# Mutating a minibinder against a DUF3016 protein

Target, a DUF3016 domain-containing protein from Pseudoalteromonadaceae: MKIVKKMALAMVIALPAFAHAGEAKVKWHDFNDYRDVRPGNNSPKGAFHKNVAKSFEKHFNKLAEQLPDGYTFNVEVTELDLAGDVRFGTMNELRIIKPIYFPRIDLNYSITDKDGKVISEAKDVKLKDMGFMDRMKMGRDEAYYYDKRLISDWFEDELLPSLNLGE

Starting minibinder, 82 residues: SFYSGMSRPERLAALIMEAIDNKDPEDLKKAIKEFKAYFESKGVEVTLDEIAIFLANFNEKYFGEDISDERVRRILNEILSQ

The predicted pose of the binder on its target:
Amino acid sequence: MKIVKKMALAMVIALPAFAHAGEAKVKWHDFNDYRDVRPGNNSPKGAFHKNVAKSFEKHFNKLAEQLPDGYTFNVEVTELDLAGDVRFGTMNELRIIKPIYFPRIDLNYSITDKDGKVISEAKDVKLKDMGFMDRMKMGRDEAYYYDKRLISDWFEDELLPSLNLGE
Amino acid sequence: SFYSGMSRPERLAALIMEAIDNKDPEDLKKAIKEFKAYFESKGVEVTLDEIAIFLANFNEKYFGEDISDERVRRILNEILSQ
């Protein structure tokens, strides 16, 4: 009983030290107006667009967890050009990753604190990783890896440091 | 200082833009050849249309210019036809 109580207390104390509870709220435009979110001919367009939205929302929320509790990363995605291109001229139109088809994302954002006050914002943020295949791919193969890395690089290397939250 | 933070394909795009600014067809052909060679070393052939798209995005990224790839392609054609 004493050992179980000590272990439970230590685990409870340690767990709160990792709680970053920021969240993201993502506003999408009509996916048909984006530059390239085409699935090819092996997936229904509407289902693909929903899967892209869910996958990127999960990624935005994962990044937002680095913000303090109660903070919100508000994102409006104004342009999306997925890495690669849908190959034509065959029965199987598949998205092919080539070095010339770099990822592009344009967005507007704001960071709001726990009271809803805007502490940082910008419009017309244009992200392009035009040398995206010059770096080694790190970790597991995952959907939209290069597009998600583009977002992560910007958020972690530019946005988050600009907030001065660790001063 | 200029171009120090650029990837290699972006530095090669800058050379193409320099040849365009000088309106020098021989320098432009050379710069395009070097750009293509980079992608060929990665197993990819690139077209002038694809180069124009890359250059349009390069101009937006580094100069804030909103130029279409169709206009860039026309500029390339005009210089190369000299």

The site centred on a largely hydrophobic patch formed by the target's loop residues Pro99, Ile100, Tyr101, Phe102 and Met130. It was bordered by basic strand residues, Arg104, Lys126 and Lys128, and by a helix carrying Asp134. The starting binder covered this surface mainly with helices 2 and 3 and the loop between them.

All structures and outcomes here are predictions, with no affinity measurements behind them. Each step mutated the template, meaning the best design up to that point, and was compared with it.

## 1. N57Y

Asn57, on binder helix 3, lay against the target's Phe102, Lys128 and Met130. The N57Y variant was predicted to engage the target far less strongly than the template did. No reliable bound arrangement emerged, possibly because a tyrosine ring was too large for this part of the interface.

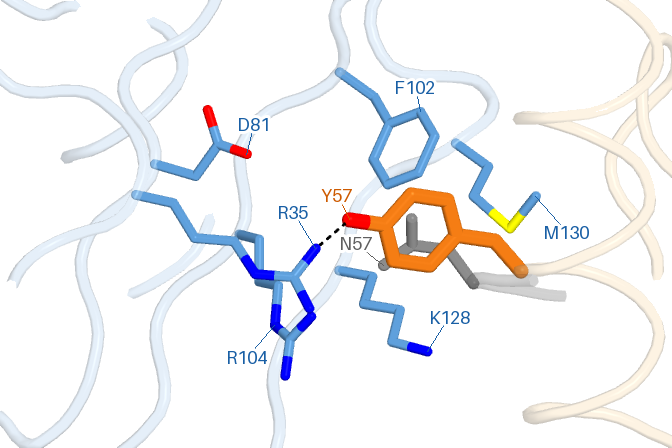
N57Y near target Phe102, Lys128 and Met130, with the old side chain in gray, the new one in orange and target residues in blue. Dashes in these pictures mark polar contacts in a single prediction; the text goes by what most predictions agree on, which may be fewer bonds.

## 2. S7F/K42F

The binder's loop residue Ser7 only grazed target Met130, Gly131 and Asp134, while Lys42 on helix 2 touched target Pro99 and formed a salt bridge with Asp134. In the prediction, the S7F/K42F form performed about on a par with the template and was not kept.

Phe7 met the target's Gly131, Asp134 and Arg135, and Phe42 its Pro99 and Met133. Binder Arg8 and Pro9 also gained contacts, but Phe35 left target Ile100. The new packing may have been offset by that loss and the missing salt bridge.

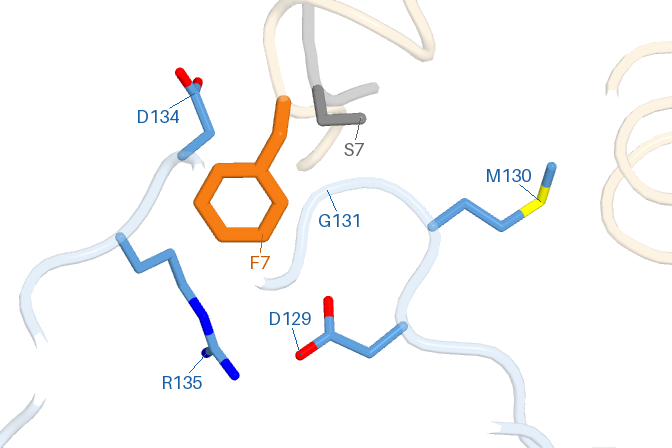
S7F beside target Gly131, Asp134 and Arg135.

## 3. E10R

Glu10, on binder helix 1, rested on target Met130. The binder with E10R was expected to bind far less avidly than the template. It could not be placed on the target with confidence. Reversing the charge near the site's basic border may have been unfavorable, although the Met130 contact alone did not explain the result.

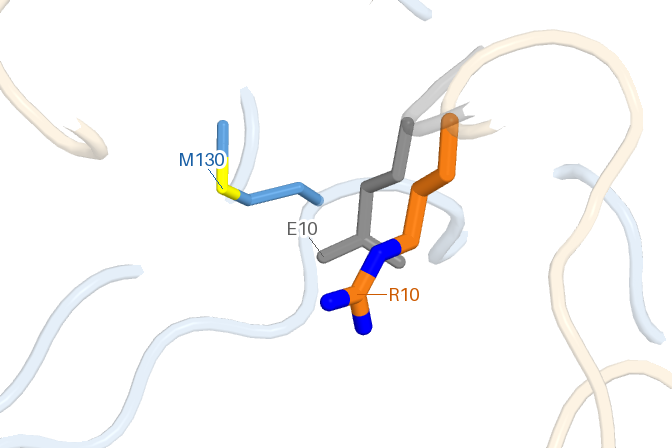
E10R laid onto the template's pose, with target Met130.

## 4. V46R

Val46, in the loop between binder helices 2 and 3, sat against target Ile100. Predicted binding with V46R worsened. The variant had no well-defined position on the target, and a long, charged side chain probably made a poor partner for the nonpolar isoleucine.

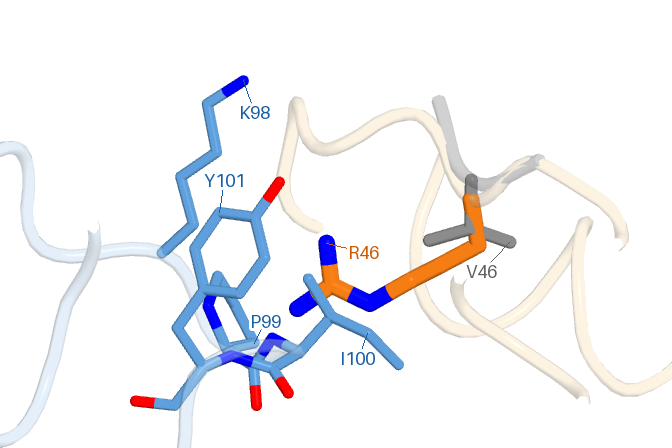
V46R overlaid on the template's pose, with target Lys98, Pro99, Ile100 and Tyr101.

## 5. F54M

Phe54, on binder helix 3, nestled among the target's Ile100, Phe102 and Met130. As modelled, the F54M variant engaged the target much less strongly than the template did. No dependable complex was found. Methionine is hydrophobic too, so the loss suggested that this spot needed the breadth and rigidity of a ring.

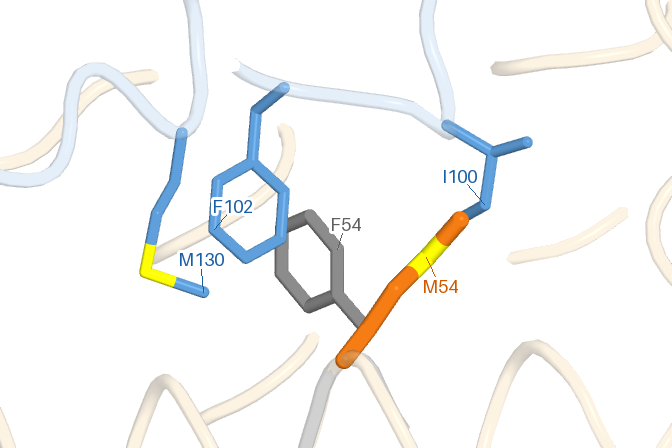
F54M superimposed on the template's pose, with target Ile100, Phe102 and Met130.

## 6. E10M

This mutation put a flexible, nonpolar side chain in place of binder Glu10, which touched target Met130. The E10M form was computed to perform worse than the template. Its placement was uncertain. A hydrophobic partner for Met130 apparently did not make up for removing the carboxylate.

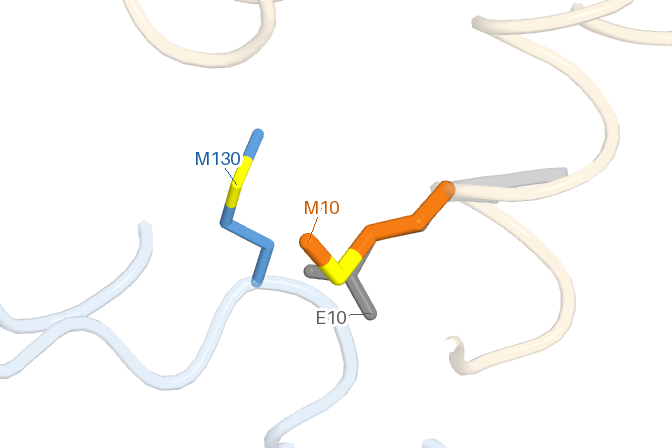
E10M next to target Met130.

## 7. E50F

Glu50, on binder helix 3, lay across target Ile100 and Tyr101 and hydrogen-bonded to the latter. The binder with E50F was predicted to bind much less avidly than the template. It gave no trustworthy pose. Phenylalanine cannot reproduce that hydrogen bond, and its bulk may also have fitted badly.

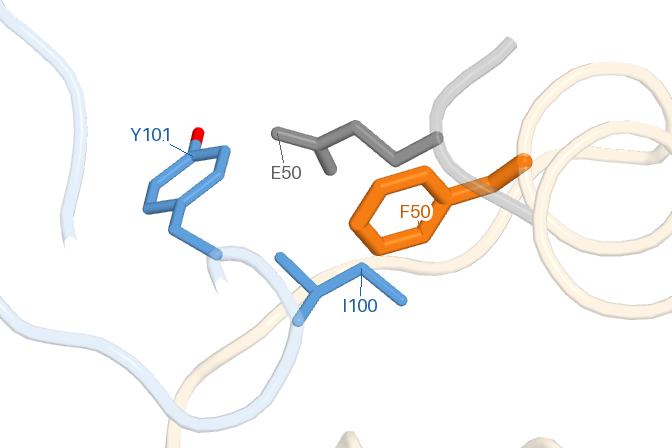
E50F with target Ile100 and Tyr101.

## 8. S7Y

Binder Ser7 made only glancing contact with the target's Met130, Gly131 and Asp134. Computed binding with S7Y worsened. The bound geometry was unresolved, and the old contacts offered no clear cause. Size alone was a doubtful explanation, since phenylalanine had been accommodated here alongside K42F.

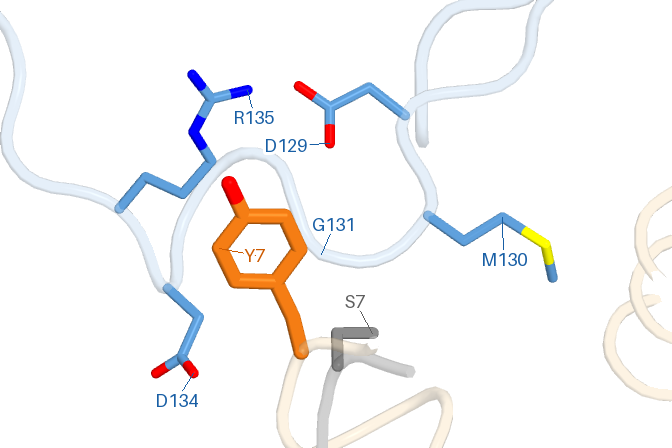
S7Y near target Met130, Gly131 and Asp134.

## 9. V44I

Val44, in the loop after binder helix 2, leaned on target Lys98 and Pro99. The V44I variant was predicted to engage the target about as strongly as the template did. Ile44 kept those contacts and also reached target Ile100, but the extra carbon seemed to add little. The starting design remained the template.

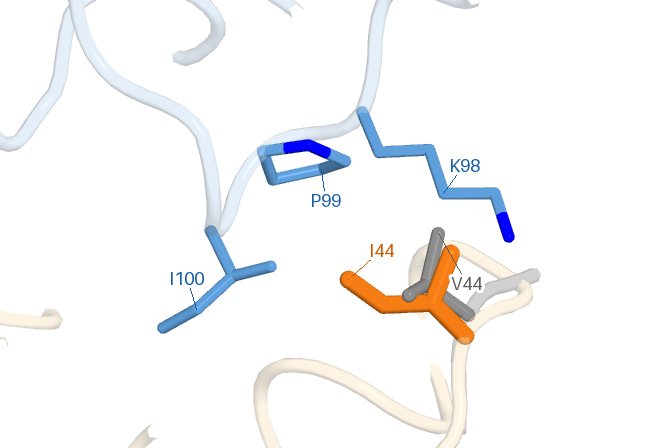
V44I alongside target Lys98, Pro99 and Ile100.

## 10. E10F

Here an aromatic ring replaced binder Glu10, the neighbor of target Met130. Against the target, the modelled E10F form performed far worse than the template. No convincing binding mode appeared. With basic, flexible nonpolar and aromatic replacements all unfavorable, the simplest inference was that the negative charge mattered.

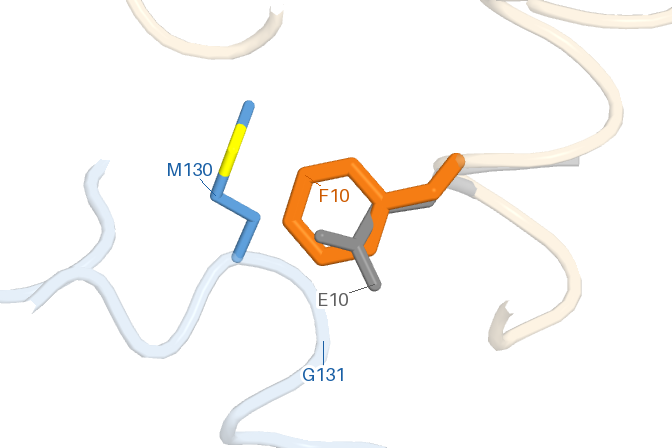
E10F laid onto the template's pose, with target Met130 and Gly131.

## 11. I53R

Ile53, on binder helix 3, had no consistent contact with the target. The binder with I53R was expected to bind far more avidly than the template, and it became the new template.

Arg53 formed a salt bridge with Asp81 on a target strand, and binder Pro9 settled against target Gly131. Arginine's length probably let an unused position reach a complementary charge without giving up any existing contact.

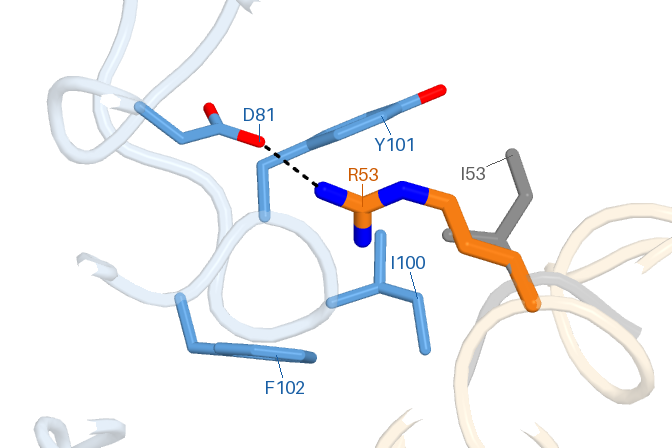
I53R with target Asp81, Tyr101 and Phe102.

## 12. F54Y/R71E

Binder Phe54 contacted target Ile100, Phe102 and Met130, whereas Arg71 on helix 4 had no lasting partner on the target. Predicted binding with F54Y/R71E roughly held, and the pair was not carried forward.

Tyr54 preserved the packing and added a hydrogen bond to the Met130 backbone, while binder Asn57 gained one to target Arg104. Glu71 stayed out of the interface. The result fitted a need for a ring at position 54, though the added hydrogen bonds brought the pair no evident benefit.

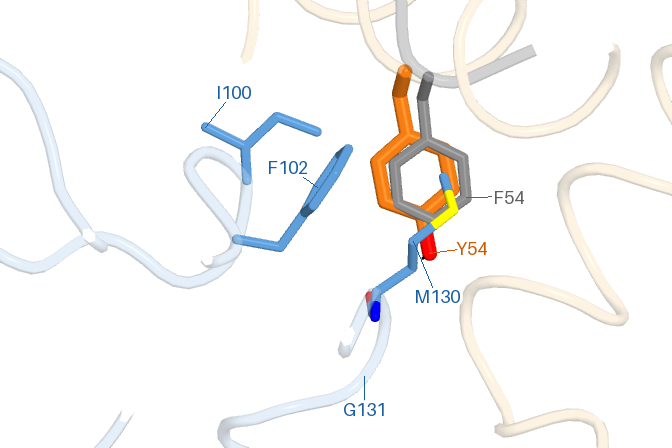
F54Y among target Ile100, Phe102, Met130 and Gly131.

## 13. E60Q

Glu60, on binder helix 3, formed salt bridges with the target's Arg104, Lys126 and Lys128. The E60Q variant was computed to engage the target far less strongly than the template did.

Gln60 still touched Lys126 and hydrogen-bonded to Lys128, but the salt bridges were gone, and binder Lys61 lost its hold on Lys128. Glutamine has nearly the same shape as glutamate, which pointed to charge as the important property.

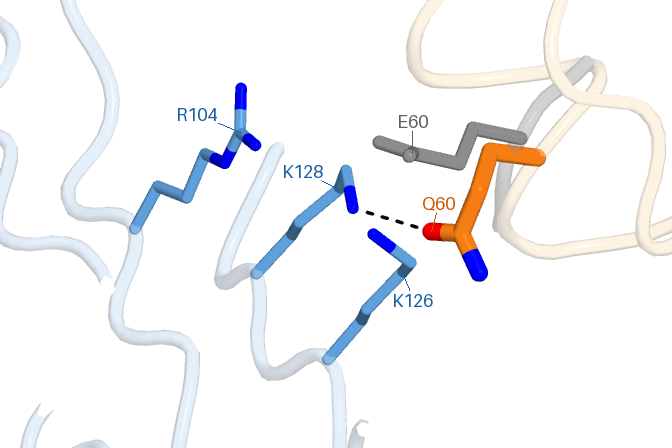
E60Q facing target Arg104, Lys126 and Lys128.

## 14. N57D/K61F

On binder helix 3, Asn57 touched target Phe102, Lys128 and Met130, and Lys61 lay along Lys128 and hydrogen-bonded to its backbone. The N57D/K61F form was predicted to perform better than the template, so both mutations were carried forward with I53R.

Asp57 formed salt bridges with target Arg35 and Arg104 while still touching Phe102. Phe61 spread over the target's Phe102, Arg104, Lys126, Lys128 and Met130. Target Lys128 switched its salt bridge from binder Glu60 to Glu10 and gained a hydrogen bond with binder Tyr62. A more negative helix probably suited the basic border, and the ring likely added buried surface, but neither mutation was tested alone.

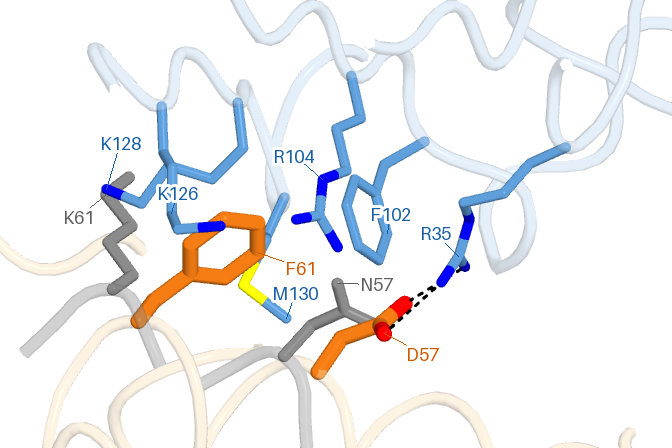
N57D/K61F with target Arg35, Phe102, Arg104, Lys126, Lys128 and Met130.

## 15. K42F

Binder Lys42 rested on target Pro99 and paired with Asp134. Modelled binding with K42F improved, and the mutation joined the template.

Phe42 lay against target Pro99 and Met133, so nonpolar packing apparently outweighed a salt bridge that may have been weakened by exposure to water. The same mutation had brought no net gain in step 2, where either the accompanying S7F or the different template could have been responsible.

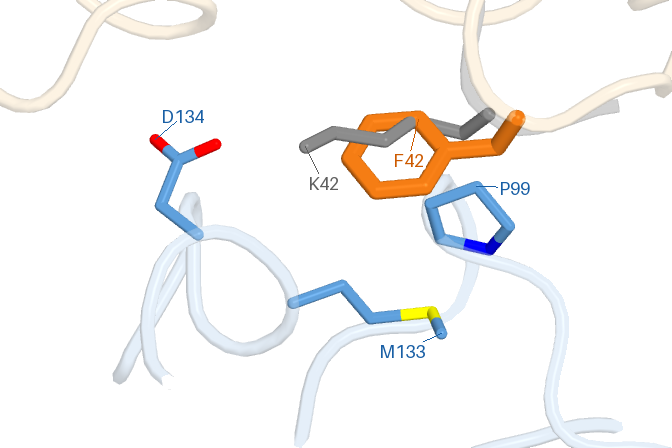
K42F beside target Pro99, Met133 and Asp134.

## 16. S7L

Binder Ser7 still only brushed target Met130, Gly131 and Asp134. The binder with S7L was expected to bind about as avidly as the template, and serine was retained. Leu7 touched target Gly131, but the target's Lys128 lost its salt bridge to binder Glu10 and its hydrogen bond to Tyr62. These changes may have cancelled out.

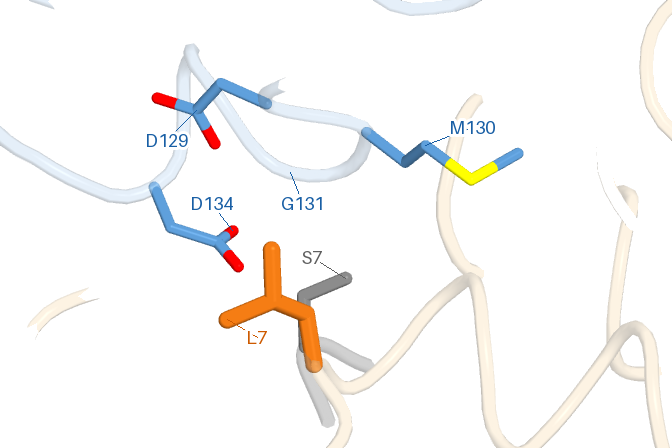
S7L near target Met130, Gly131 and Asp134.

## 17. V44L/F58V

Binder Val44 contacted target Lys98 and Pro99, and Phe58 on helix 3 scarcely reached target Met130. Predicted binding with V44L/F58V worsened sharply, leaving the template unchanged.

Leu44 kept only Lys98, while Val58 and binder Pro9 met Met130. Binder Val46 came away from target Ile100, binder Arg53 exchanged target Asp81 for Asp85, and binder Asp57 ended up near the like-charged Asp81. Such scattered changes suggested that the binder had shifted. Altered loop packing or lost support from the Phe58 ring could have caused this, but the step did not separate them.

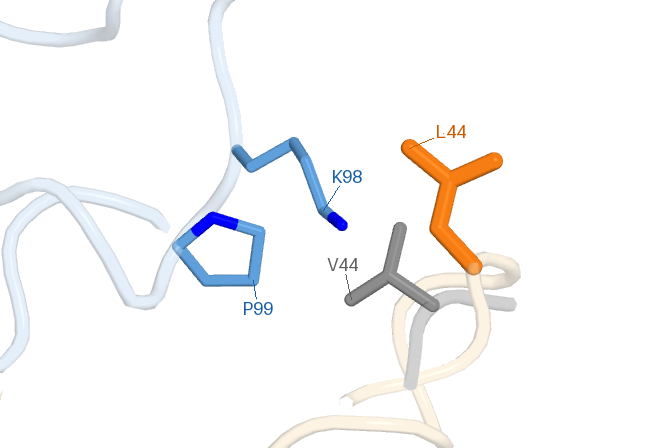
V44L with target Lys98 and Pro99.

## The resulting design

The best design came from step 15 and carried K42F/I53R/N57D/K61F. It was predicted to bind far better than the starting minibinder, and its interface was modelled with confidence.

Final sequence: SFYSGMSRPERLAALIMEAIDNKDPEDLKKAIKEFKAYFESFGVEVTLDEIARFLADFNEFYFGEDISDERVRRILNEILSQ

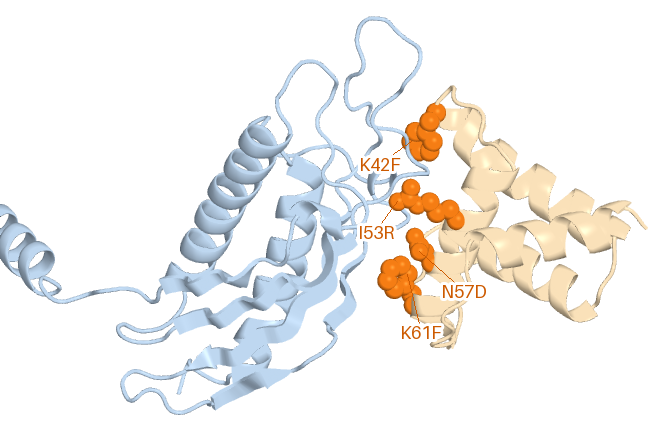
The whole final complex, with the target in pale blue, the binder in pale orange and the side chains that differ from the start as orange spheres.

## What this target wants from a binder

The predictions favored nonpolar cover over the target's Pro99, Ile100, Phe102 and Met130. Binder Phe35, Phe39, Val44 and Val46 supplied part of it, together with an aromatic ring at position 54. Phenylalanine at 42 extended the cover to target Met133. At the edge of the patch, glutamate was preferred at binder position 50, where it hydrogen-bonded to target Tyr101 and, in the final design, paired with Lys98.

Around that patch, they favored complementary charges: arginine at binder position 53 for target Asp81, glutamate at 60 for target Arg104 and Lys126, and glutamate at 10, which ultimately paired with target Lys128. Aspartate at 57, facing target Arg35 and Arg104, was favored in combination with phenylalanine at 61.

The predictions argued against removing the binder's acids at 10, 50 or 60, placing arginine at 46 or tyrosine at 57, giving up the ring at 54, and combining V44L with F58V. Larger side chains at the peripheral position 7 gave no predicted gain in any variant tried.